Client: The target is an archaeal dihydroneopterin aldolase, with this sequence: MRVEETEVFKKYFKNLTDRERAVFEGGITLGALFHQFVGTPVSKYNKESLERAIEEAMKNQPCVYDIKVKIRNVGEKYVSLDGKMLDVDLKIKINKTVAHLKLEYIPEIDYPLMYVKKFEE

The starting design is a 70-residue minibinder: MSEEEKLLLRAARFEKRQSRKLERLAREGRLIPENLEEFLRDVRREFSDDEAYQYLVIGLFAPIFRKHLR

Co-folded model of the target and the binder:
């Protein structure tokens, strides 16, 4: 099962372009951020410390060139960090390619969407 | 609506649907290799017009499979 999962991923990732590798690594980074930190207690008192902690943790992921995290809509009372509260700008660099990725709450669909903003080369 | 906005809406709907399904299966201890195969097919079908974007979406969900796949 876990071995099968690895083989399927290997098949999918042969001969990636720099753009394809960058967006894949960015996807992993945003996915890991979401699953690791959603549910963490947050209020106005620890907001900035948690932002820095998330940034430092994600910089350990492969190819992270830069990351900026903002946690929005926090108040006096501690609540569980919700994906809708996260605003993340992520840059992944592979060779000359920089992929700019975003995690952003989209009110129209009530969803914290993860997407590619642009590439620089 | 721009082509980029159309892509964002498709991506959002797909991510929301997949997130609910996969997180439920993971919580219940029922995430199995067949779910990964189905997910990969669904990604390819949904984003057949943008192969690079397929990799973003696969990456987004790779952590849940790595952590919870039975």
């Amino acid at each position: 099962m876990r071995v099968e999962e690895t083989e399927v991923f290997k098949k999918y990732f042969k001969n990636l372009t720099d753009r394809e590798r960058a967006v894949f690594e960015g996807g992993i980074t945003l996915g890991a951020l979401f699953h690791q930190f959603v549910g963490t207690p947050v209020s106005k008192y620890n907001k900035e410390s948690l932002e820095r902690a998330i940034e430092e943790a994600m910089k350990n992921q492969p190819c992270v060139y830069d990351i900026k995290v903002k946690i929005r809509n926090v108040g006096e009372k501690y609540v569980s960090l919700d994906g809708k509260m996260l605003d993340v700008d992520l840059k992944i660099k592979i060779n000359k390619t920089v992929a700019h990725l975003k995690l952003e709450y989209i009110p129209e669909i009530d969803y914290p969407l993860m997407y590619v903003k642009k590439f620089e080369e | 609506m721009s082509e980029e906005e159309k892509l964002l809406l498709r991506a959002a709907r797909f991510e929301k649907r997949q997130s609910r399904k996969l997180e439920r299966l993971a919580r219940e201890g029922r995430l199995i290799p067949e779910n990964l195969e189905e997910f990969l097919r669904d990604v390819r079908r949904e984003f057949s017009d943008d192969e690079a974007y397929q990799y973003l979406v696969i990456g987004l969900f790779a952590p849940i499979f790595r952590k919870h796949l039975r």

Consultant: The structures and binding effects here are model predictions, so experiments might show something different.

Client: What does the first step, Y55V in the binder's third helix, do?

Consultant: Predicted affinity falls. The tyrosine lies against the target's Tyr12, Phe13, Leu16, Glu20 and Phe24 and hydrogen-bonds to the Tyr12 backbone. Valine reaches only target Glu20, Val23 and Phe24, so the lost reach and bond may be the cost in this setting. The starting design remains the current lead.

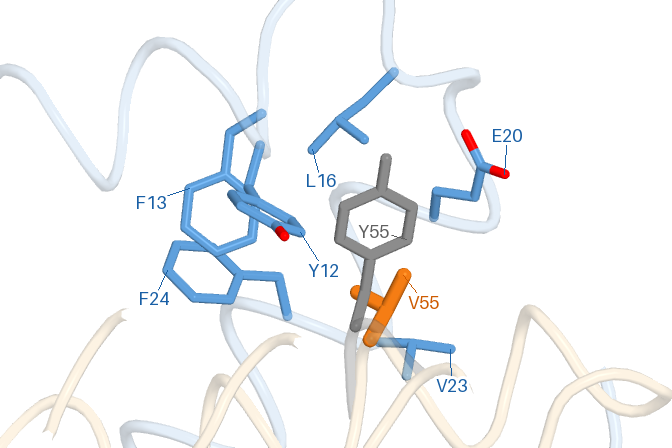
Y55V is shown with the old side chain gray, the new one orange, and target residues including Tyr12, Glu20 and Phe24 blue. Each close-up shows one of several predicted models, with close polar atoms joined by dashes; some don't hold up in repeat predictions, and the text doesn't count them.

Client: How about P33Q in the second helix with L56H in the third?

Consultant: The pair underperforms in silico. Binder Pro33 only grazes target Met1, whereas Leu56 nestles among the target's Val23, Leu101, Tyr115 and Val116. A polar histidine may suit that greasy patch poorly, but the variant cannot be placed reliably, and either mutation could contribute.

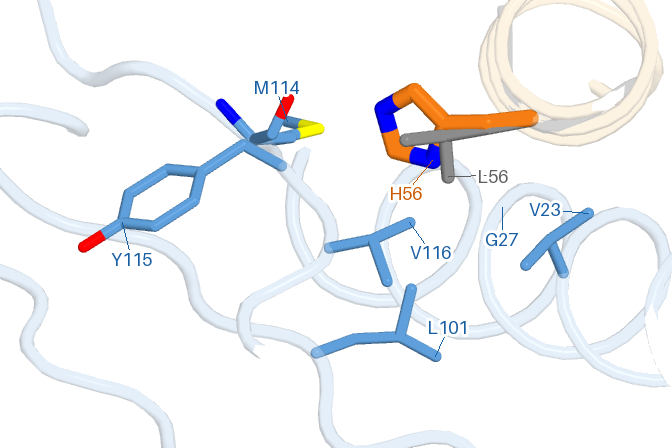
L56H is overlaid on the earlier pose, near target Val23, Leu101 and Tyr115.

Client: And E23N, in the first helix?

Consultant: Computed binding is about level, so the current lead stays. The glutamate only brushes target His35, and asparagine has no lasting partner. Some contacts shift elsewhere, but this position seems peripheral.

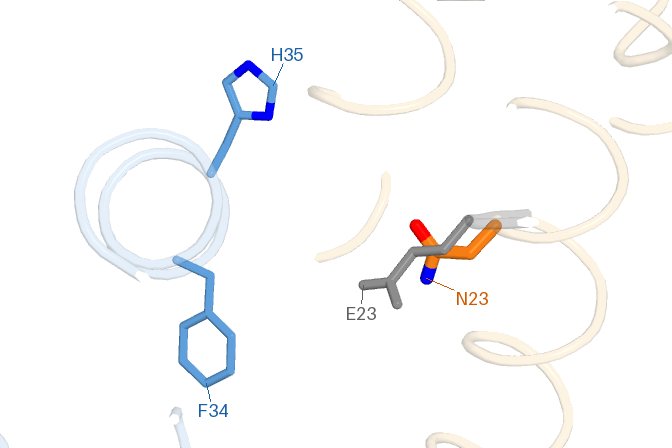
E23N appears beside target Phe34 and His35.

Client: What happens with A12E, in the same helix?

Consultant: Predicted affinity decreases sharply. The small alanine fits against target Ile109 and Leu113. There is no dependable structure for the variant, but glutamate probably brings too much bulk and charge to that hydrophobic spot.

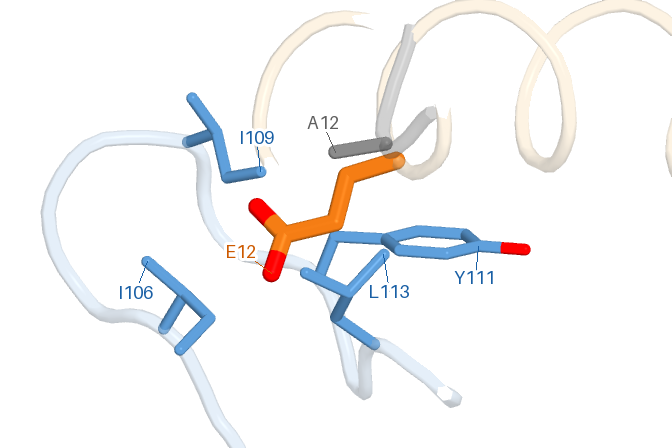
A12E is superimposed on the earlier pose, with target Ile109, Tyr111 and Leu113.

Client: What about E37M in the second helix together with L56K?

Consultant: This step is predicted to impair binding severely. Binder Glu37 has no regular contact, so suspicion falls on putting a charged lysine where leucine meets target Val23 and Leu101. That remains an inference, since the mutations come together and the variant's placement is uncertain.

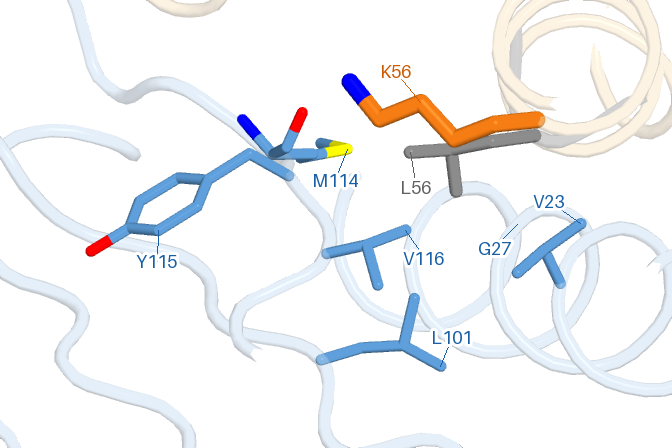
L56K is laid over the earlier pose, among target Val23, Leu101 and Val116.

Client: How do D50S, in the loop before the third helix, and the adjacent E51K fare?

Consultant: Computed binding goes up markedly, and both enter the current lead. Binder Glu51 sits near the equally negative target Glu20; lysine makes only light contact there but plausibly relieves the repulsion. Binder position 50 has no stable contact either way, though its share cannot be separated. Elsewhere, binder Tyr53 gains a hydrogen bond to the target's Val116 backbone, while binder Leu56 draws away from target Leu101 and Val116.

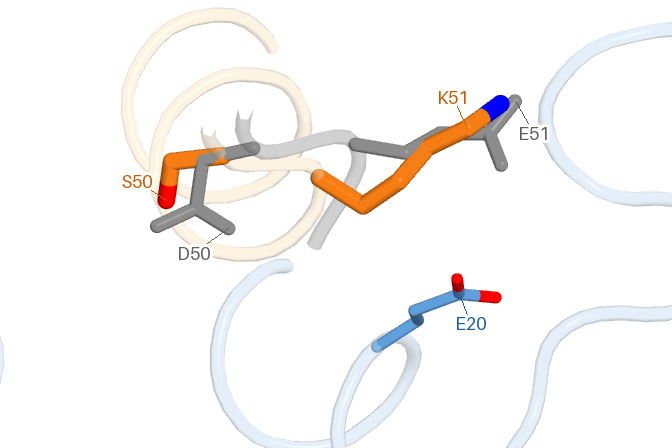
E51K and D50S are shown with target Glu20.

Client: What do A12W and E15F do to the first helix's fit?

Consultant: They underperform badly in silico. In the current lead, binder Ala12 skims target Ile109, Tyr111 and Leu113, and binder Glu15 rests on that tyrosine. Two large aromatics may crowd this face, although no trustworthy pose emerges to show it.

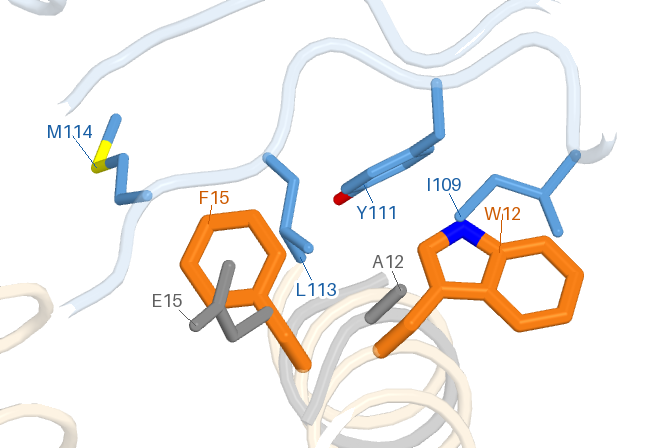
A12W and E15F face target Ile109, Tyr111 and Leu113.

Client: Suppose L9F, in the first helix, comes with L56I?

Consultant: Predicted affinity falls steeply. Phenylalanine turns a glancing contact with target Ile109 into packing against Glu108 and Ile109, and isoleucine adds target Leu101 and Met114 to the existing Tyr115 contact. However, binder Tyr53 loses its packing and hydrogen bond with target Val116, and binder Leu60 leaves target Gly27. The new shapes may unseat their neighbours.

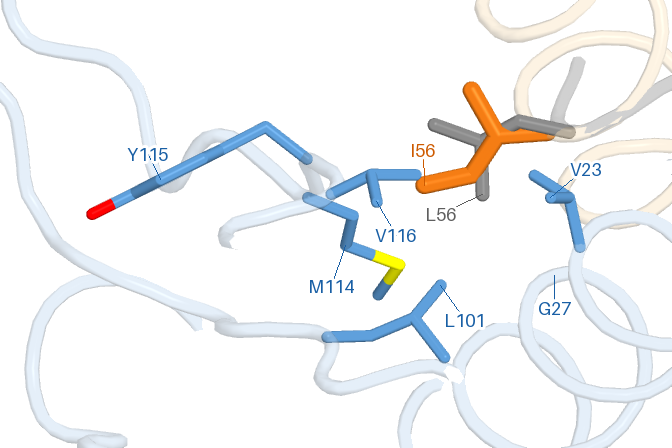
L56I is drawn with target Leu101, Met114 and Tyr115.

Client: What about E15Q by itself?

Consultant: It outperforms the current lead in silico and is carried forward. Glutamine keeps the packing against target Tyr111, adds a backbone hydrogen bond with it, and also bonds to the backbone of target Met114. Its amide can donate a hydrogen bond, which a charged glutamate cannot, and that likely suits the backbone of this strand.

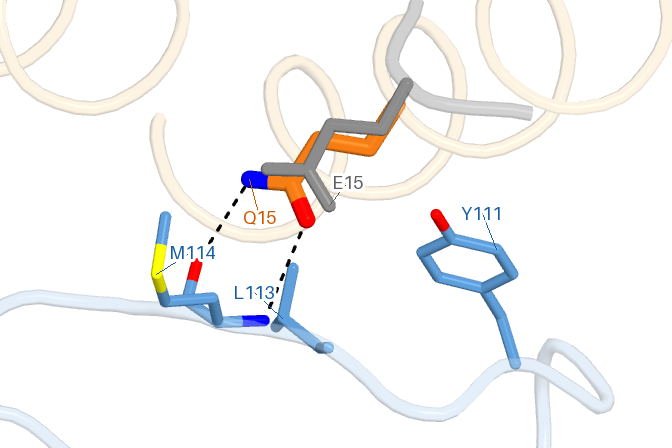
E15Q sits alongside target Tyr111, Leu113 and Met114.

Client: And L40P in the second helix, paired with L56H?

Consultant: Computed binding goes down a long way. Proline keeps the leucine's contact with target Tyr12 and adds Phe9. Histidine keeps target Tyr115, adds Val23 and Val116, and bonds to the Met114 backbone, while binder Tyr53 slips off target Tyr115. These contacts hardly explain the drop; proline may disturb the helix, or burying histidine may be costly.

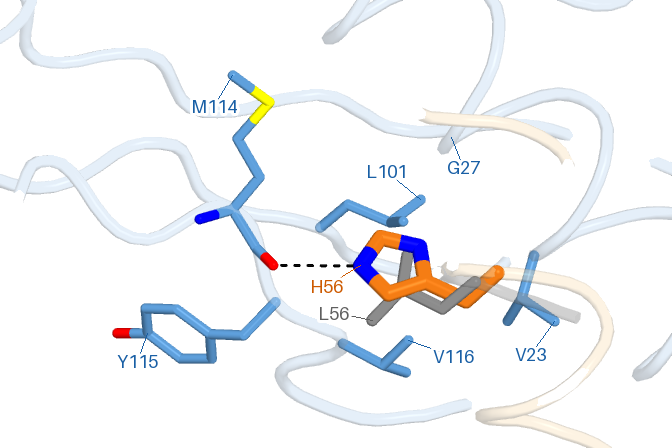
L56H is shown among target Val23, Met114, Tyr115 and Val116.

Client: How does Y55M compare?

Consultant: Predicted affinity is essentially unchanged, and the current lead keeps its tyrosine. Methionine retains target Leu16 and Phe24 and trades Tyr12 and Glu20 for Phe13. A long, flexible hydrophobic side chain can apparently stand in for the ring.

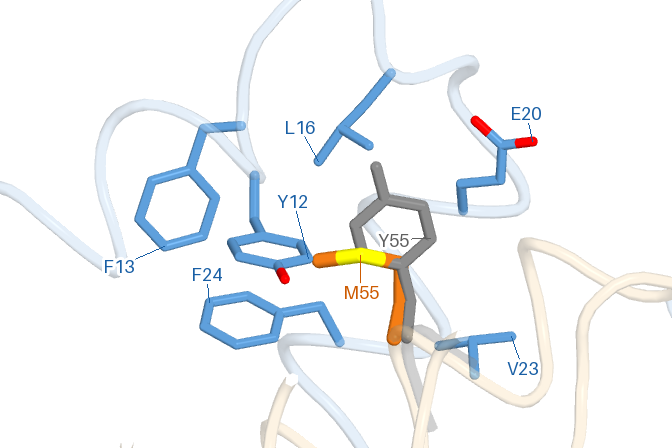
Y55M appears with target Phe13, Leu16 and Phe24.

Client: And Y55S?

Consultant: Here predicted affinity decreases. Serine contacts target Glu20, Val23 and Phe24 but gives up Tyr12 and Leu16, and the backbone hydrogen bond between binder Gly59 and target Ile28 disappears. A small polar residue probably covers this mostly hydrophobic surface too thinly.

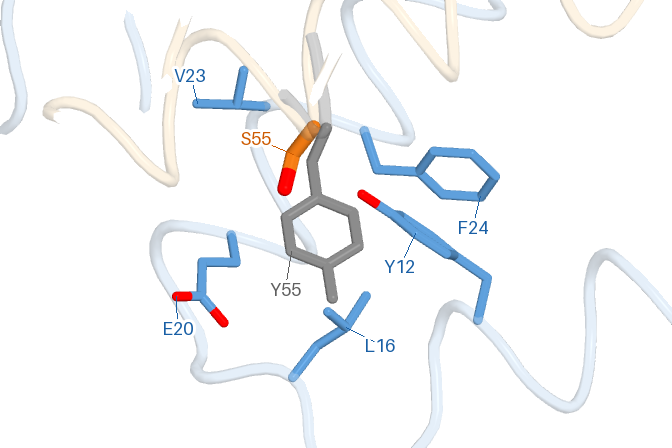
Y55S is pictured near target Glu20, Val23 and Phe24.

Client: What comes of K16F in the first helix plus Y53F in the third?

Consultant: Together they are predicted to impair binding greatly. Binder position 16 still lies against target Tyr111 but loses its bond to the Ile109 backbone. Binder position 53 keeps target Tyr115 but loses its packing and backbone bond with Val116. Phenylalanine's side chain cannot donate either hydrogen bond, which is a likely cause, though the two effects cannot be told apart.

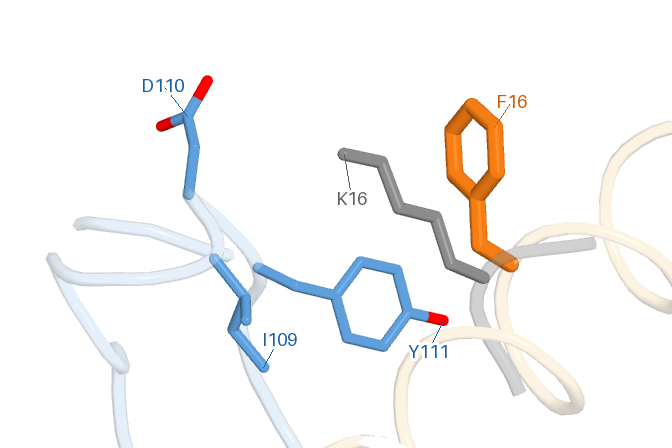
K16F is shown beside target Ile109, Asp110 and Tyr111.

Client: What does A52I, early in the third helix, do?

Consultant: Predicted affinity rises, and the mutation joins the current lead. Alanine scarcely reaches target Val23 and Phe119, whereas isoleucine presses against both, plus Arg19 and Glu20. The larger hydrophobic side chain seems to fill unused space between a target helix and strand.

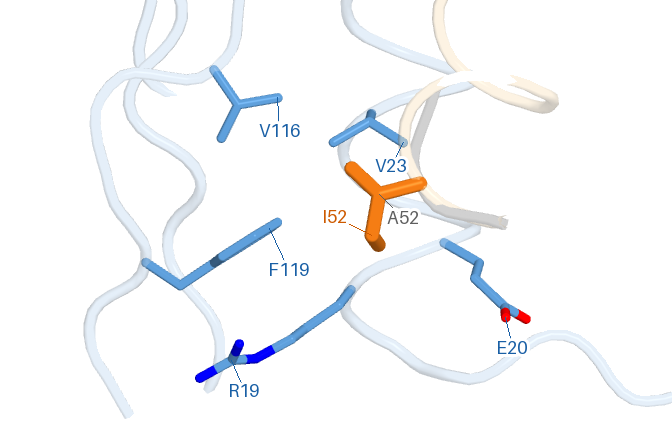
A52I is drawn with target Arg19, Glu20, Val23 and Phe119.

Client: How about S19F, in the first helix?

Consultant: It performs much like the current lead in silico and is not kept. Serine and phenylalanine both just brush target Tyr111, so the ring adds little. Changes elsewhere may offset one another: binder Leu60 gains contact with target Gly27, while losses include binder Gln15's backbone bond with target Tyr111.

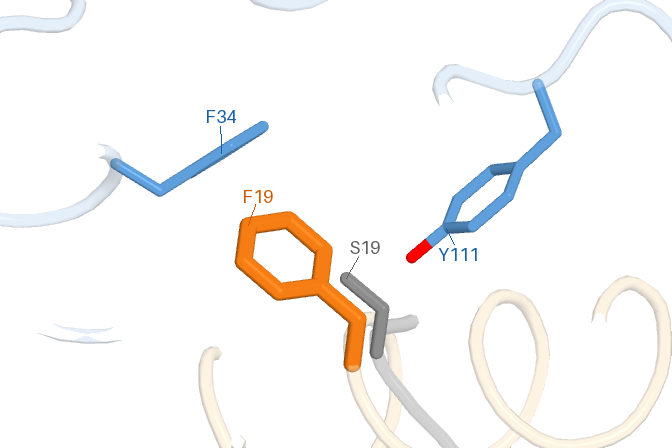
S19F appears near target Phe34 and Tyr111.

Client: And P33R combined with L60M in the third helix?

Consultant: Computed binding holds about steady, so neither is adopted. Arginine reaches target Glu4, where proline has no stable partner, and methionine meets target Met114 just as leucine does. Binder Leu56 loses touch with that same residue, and the exchanges seem to amount to little.

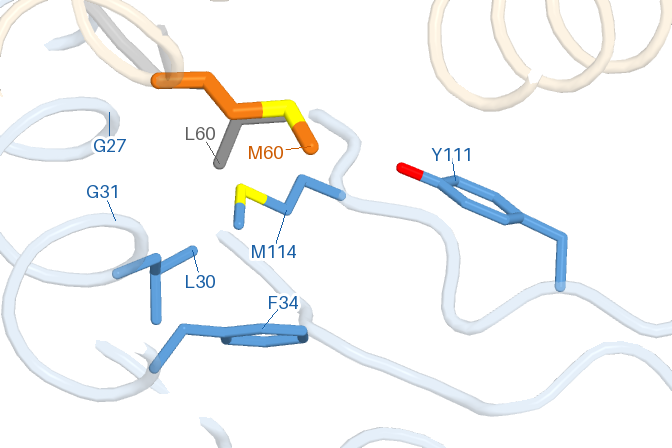
L60M is shown with target Gly27, Phe34 and Met114.

Client: What about Y55V together with L60Q?

Consultant: The pair is predicted to improve binding and becomes part of the current lead. Valine gives up target Phe13, Leu16 and the Tyr12 backbone bond, keeps Glu20, and adds Val23 and Phe24. Glutamine preserves the contact with target Met114, and binder Lys51 settles against target Glu20, although some packing is lost elsewhere. The contacts do not clearly explain the gain. Since Y55V alone lowers predicted affinity in the starting design, its effect may depend on L60Q or on the intervening mutations.

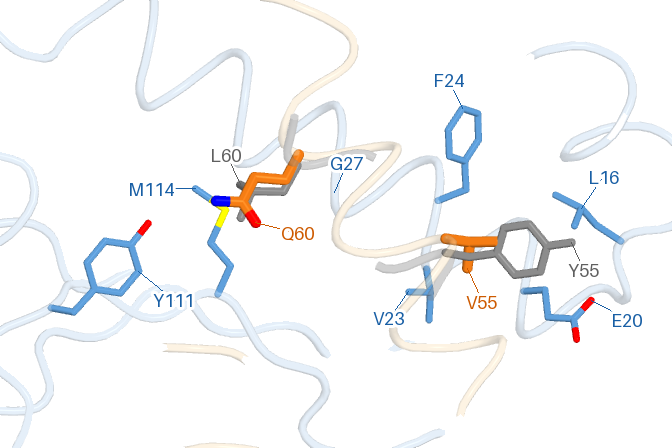
Y55V and L60Q are pictured with target Glu20, Val23, Phe24 and Met114.

Client: How does L8P in the first helix fare with L56Y?

Consultant: That variant underperforms heavily in silico. Proline loses the leucine's hold on target Leu113 and Tyr115 and may distort the helix. Tyrosine spreads beyond target Val23 and Tyr115 and bonds to the Met114 and Tyr115 backbones. Yet binder Tyr53 loses target Tyr115 and its bond to Val116, and binder Val55 loses target Val23, which suggests crowding. Either mutation could be responsible.

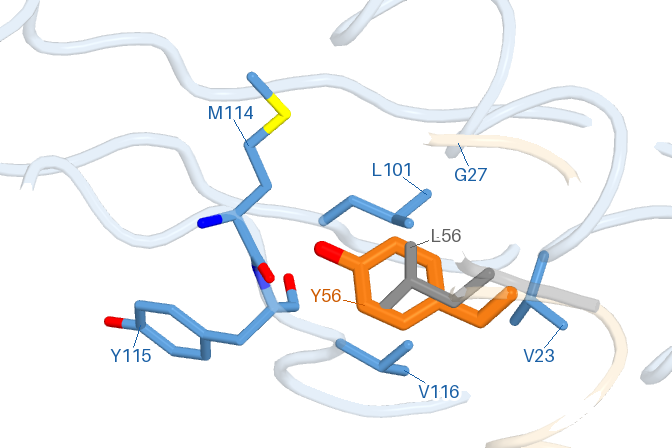
L56Y is drawn among target Val23, Leu101, Met114 and Tyr115.

Client: And P33R on its own?

Consultant: Predicted affinity hardly moves, and the current lead stands. Proline has no persistent contact and arginine only grazes target Glu7, as expected for a position at the rim of the interface.

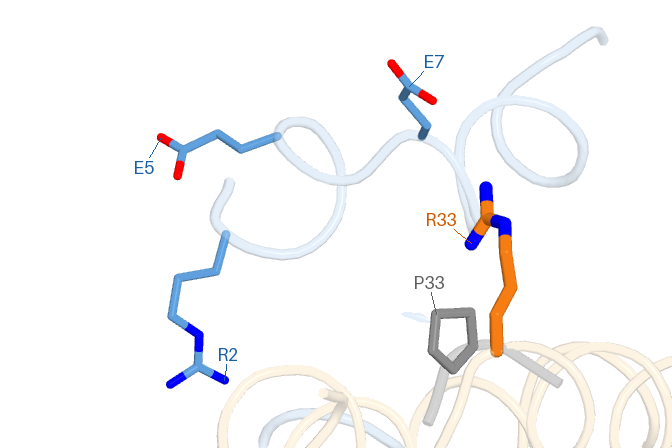
P33R is shown near target Arg2, Glu5 and Glu7.

Client: Which design comes out best overall?

Consultant: The one carrying E15Q, D50S, E51K, A52I, Y55V and L60Q. Its computed binding is far above that of the start, and its interface is predicted with confidence.

Its sequence is: MSEEEKLLLRAARFQKRQSRKLERLAREGRLIPENLEEFLRDVRREFSDSKIYQVLVIGQFAPIFRKHLR

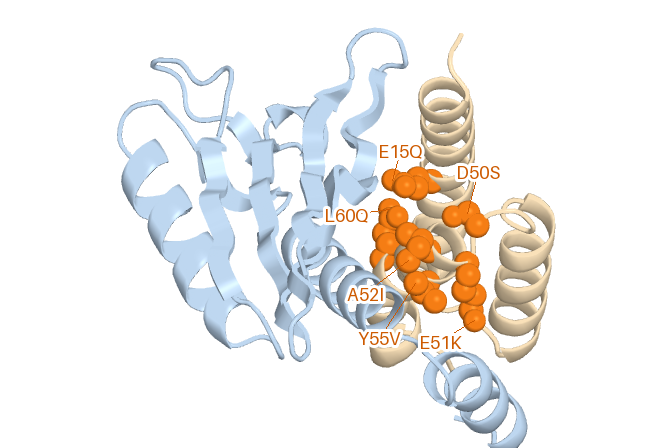
The whole final complex shows the target in pale blue and the binder in pale orange, with side chains that differ from the start as orange spheres.

Client: So what does this target want from a binder?

Consultant: On the binder's first helix, the predictions favor hydrophobic Leu8 against target Leu113 and Tyr115, and small Ala12 beside target Ile109. They also favor side chains that can bond to the backbone of the target's strands: binder Gln15 with target Met114 and, less directly tested, binder Tyr53 with target Val116. Binder Lys16 lies along target Tyr111, while Arg44 on the second helix bonds to target Tyr12.

On the third helix, they favor a substantial hydrophobic residue such as isoleucine at 52, leucine at 56, and apparently no negative charge at 51, opposite target Glu20. Binder Gly59 makes a backbone bond with target Ile28. Binder position 55 takes tyrosine or methionine, or valine in the later design with Gln60, but serine is disfavored.

The predictions argue against charge or bulk at binder position 12, prolines at 8 or 40, and removing the hydrogen-bond donors at 16 and 53 together. Every replacement of binder Leu56 comes with lower predicted affinity, though always alongside another mutation. Several of those variants add contacts while binder Tyr53 loses its own, so extra packing seems most useful where it leaves the neighbouring interactions intact.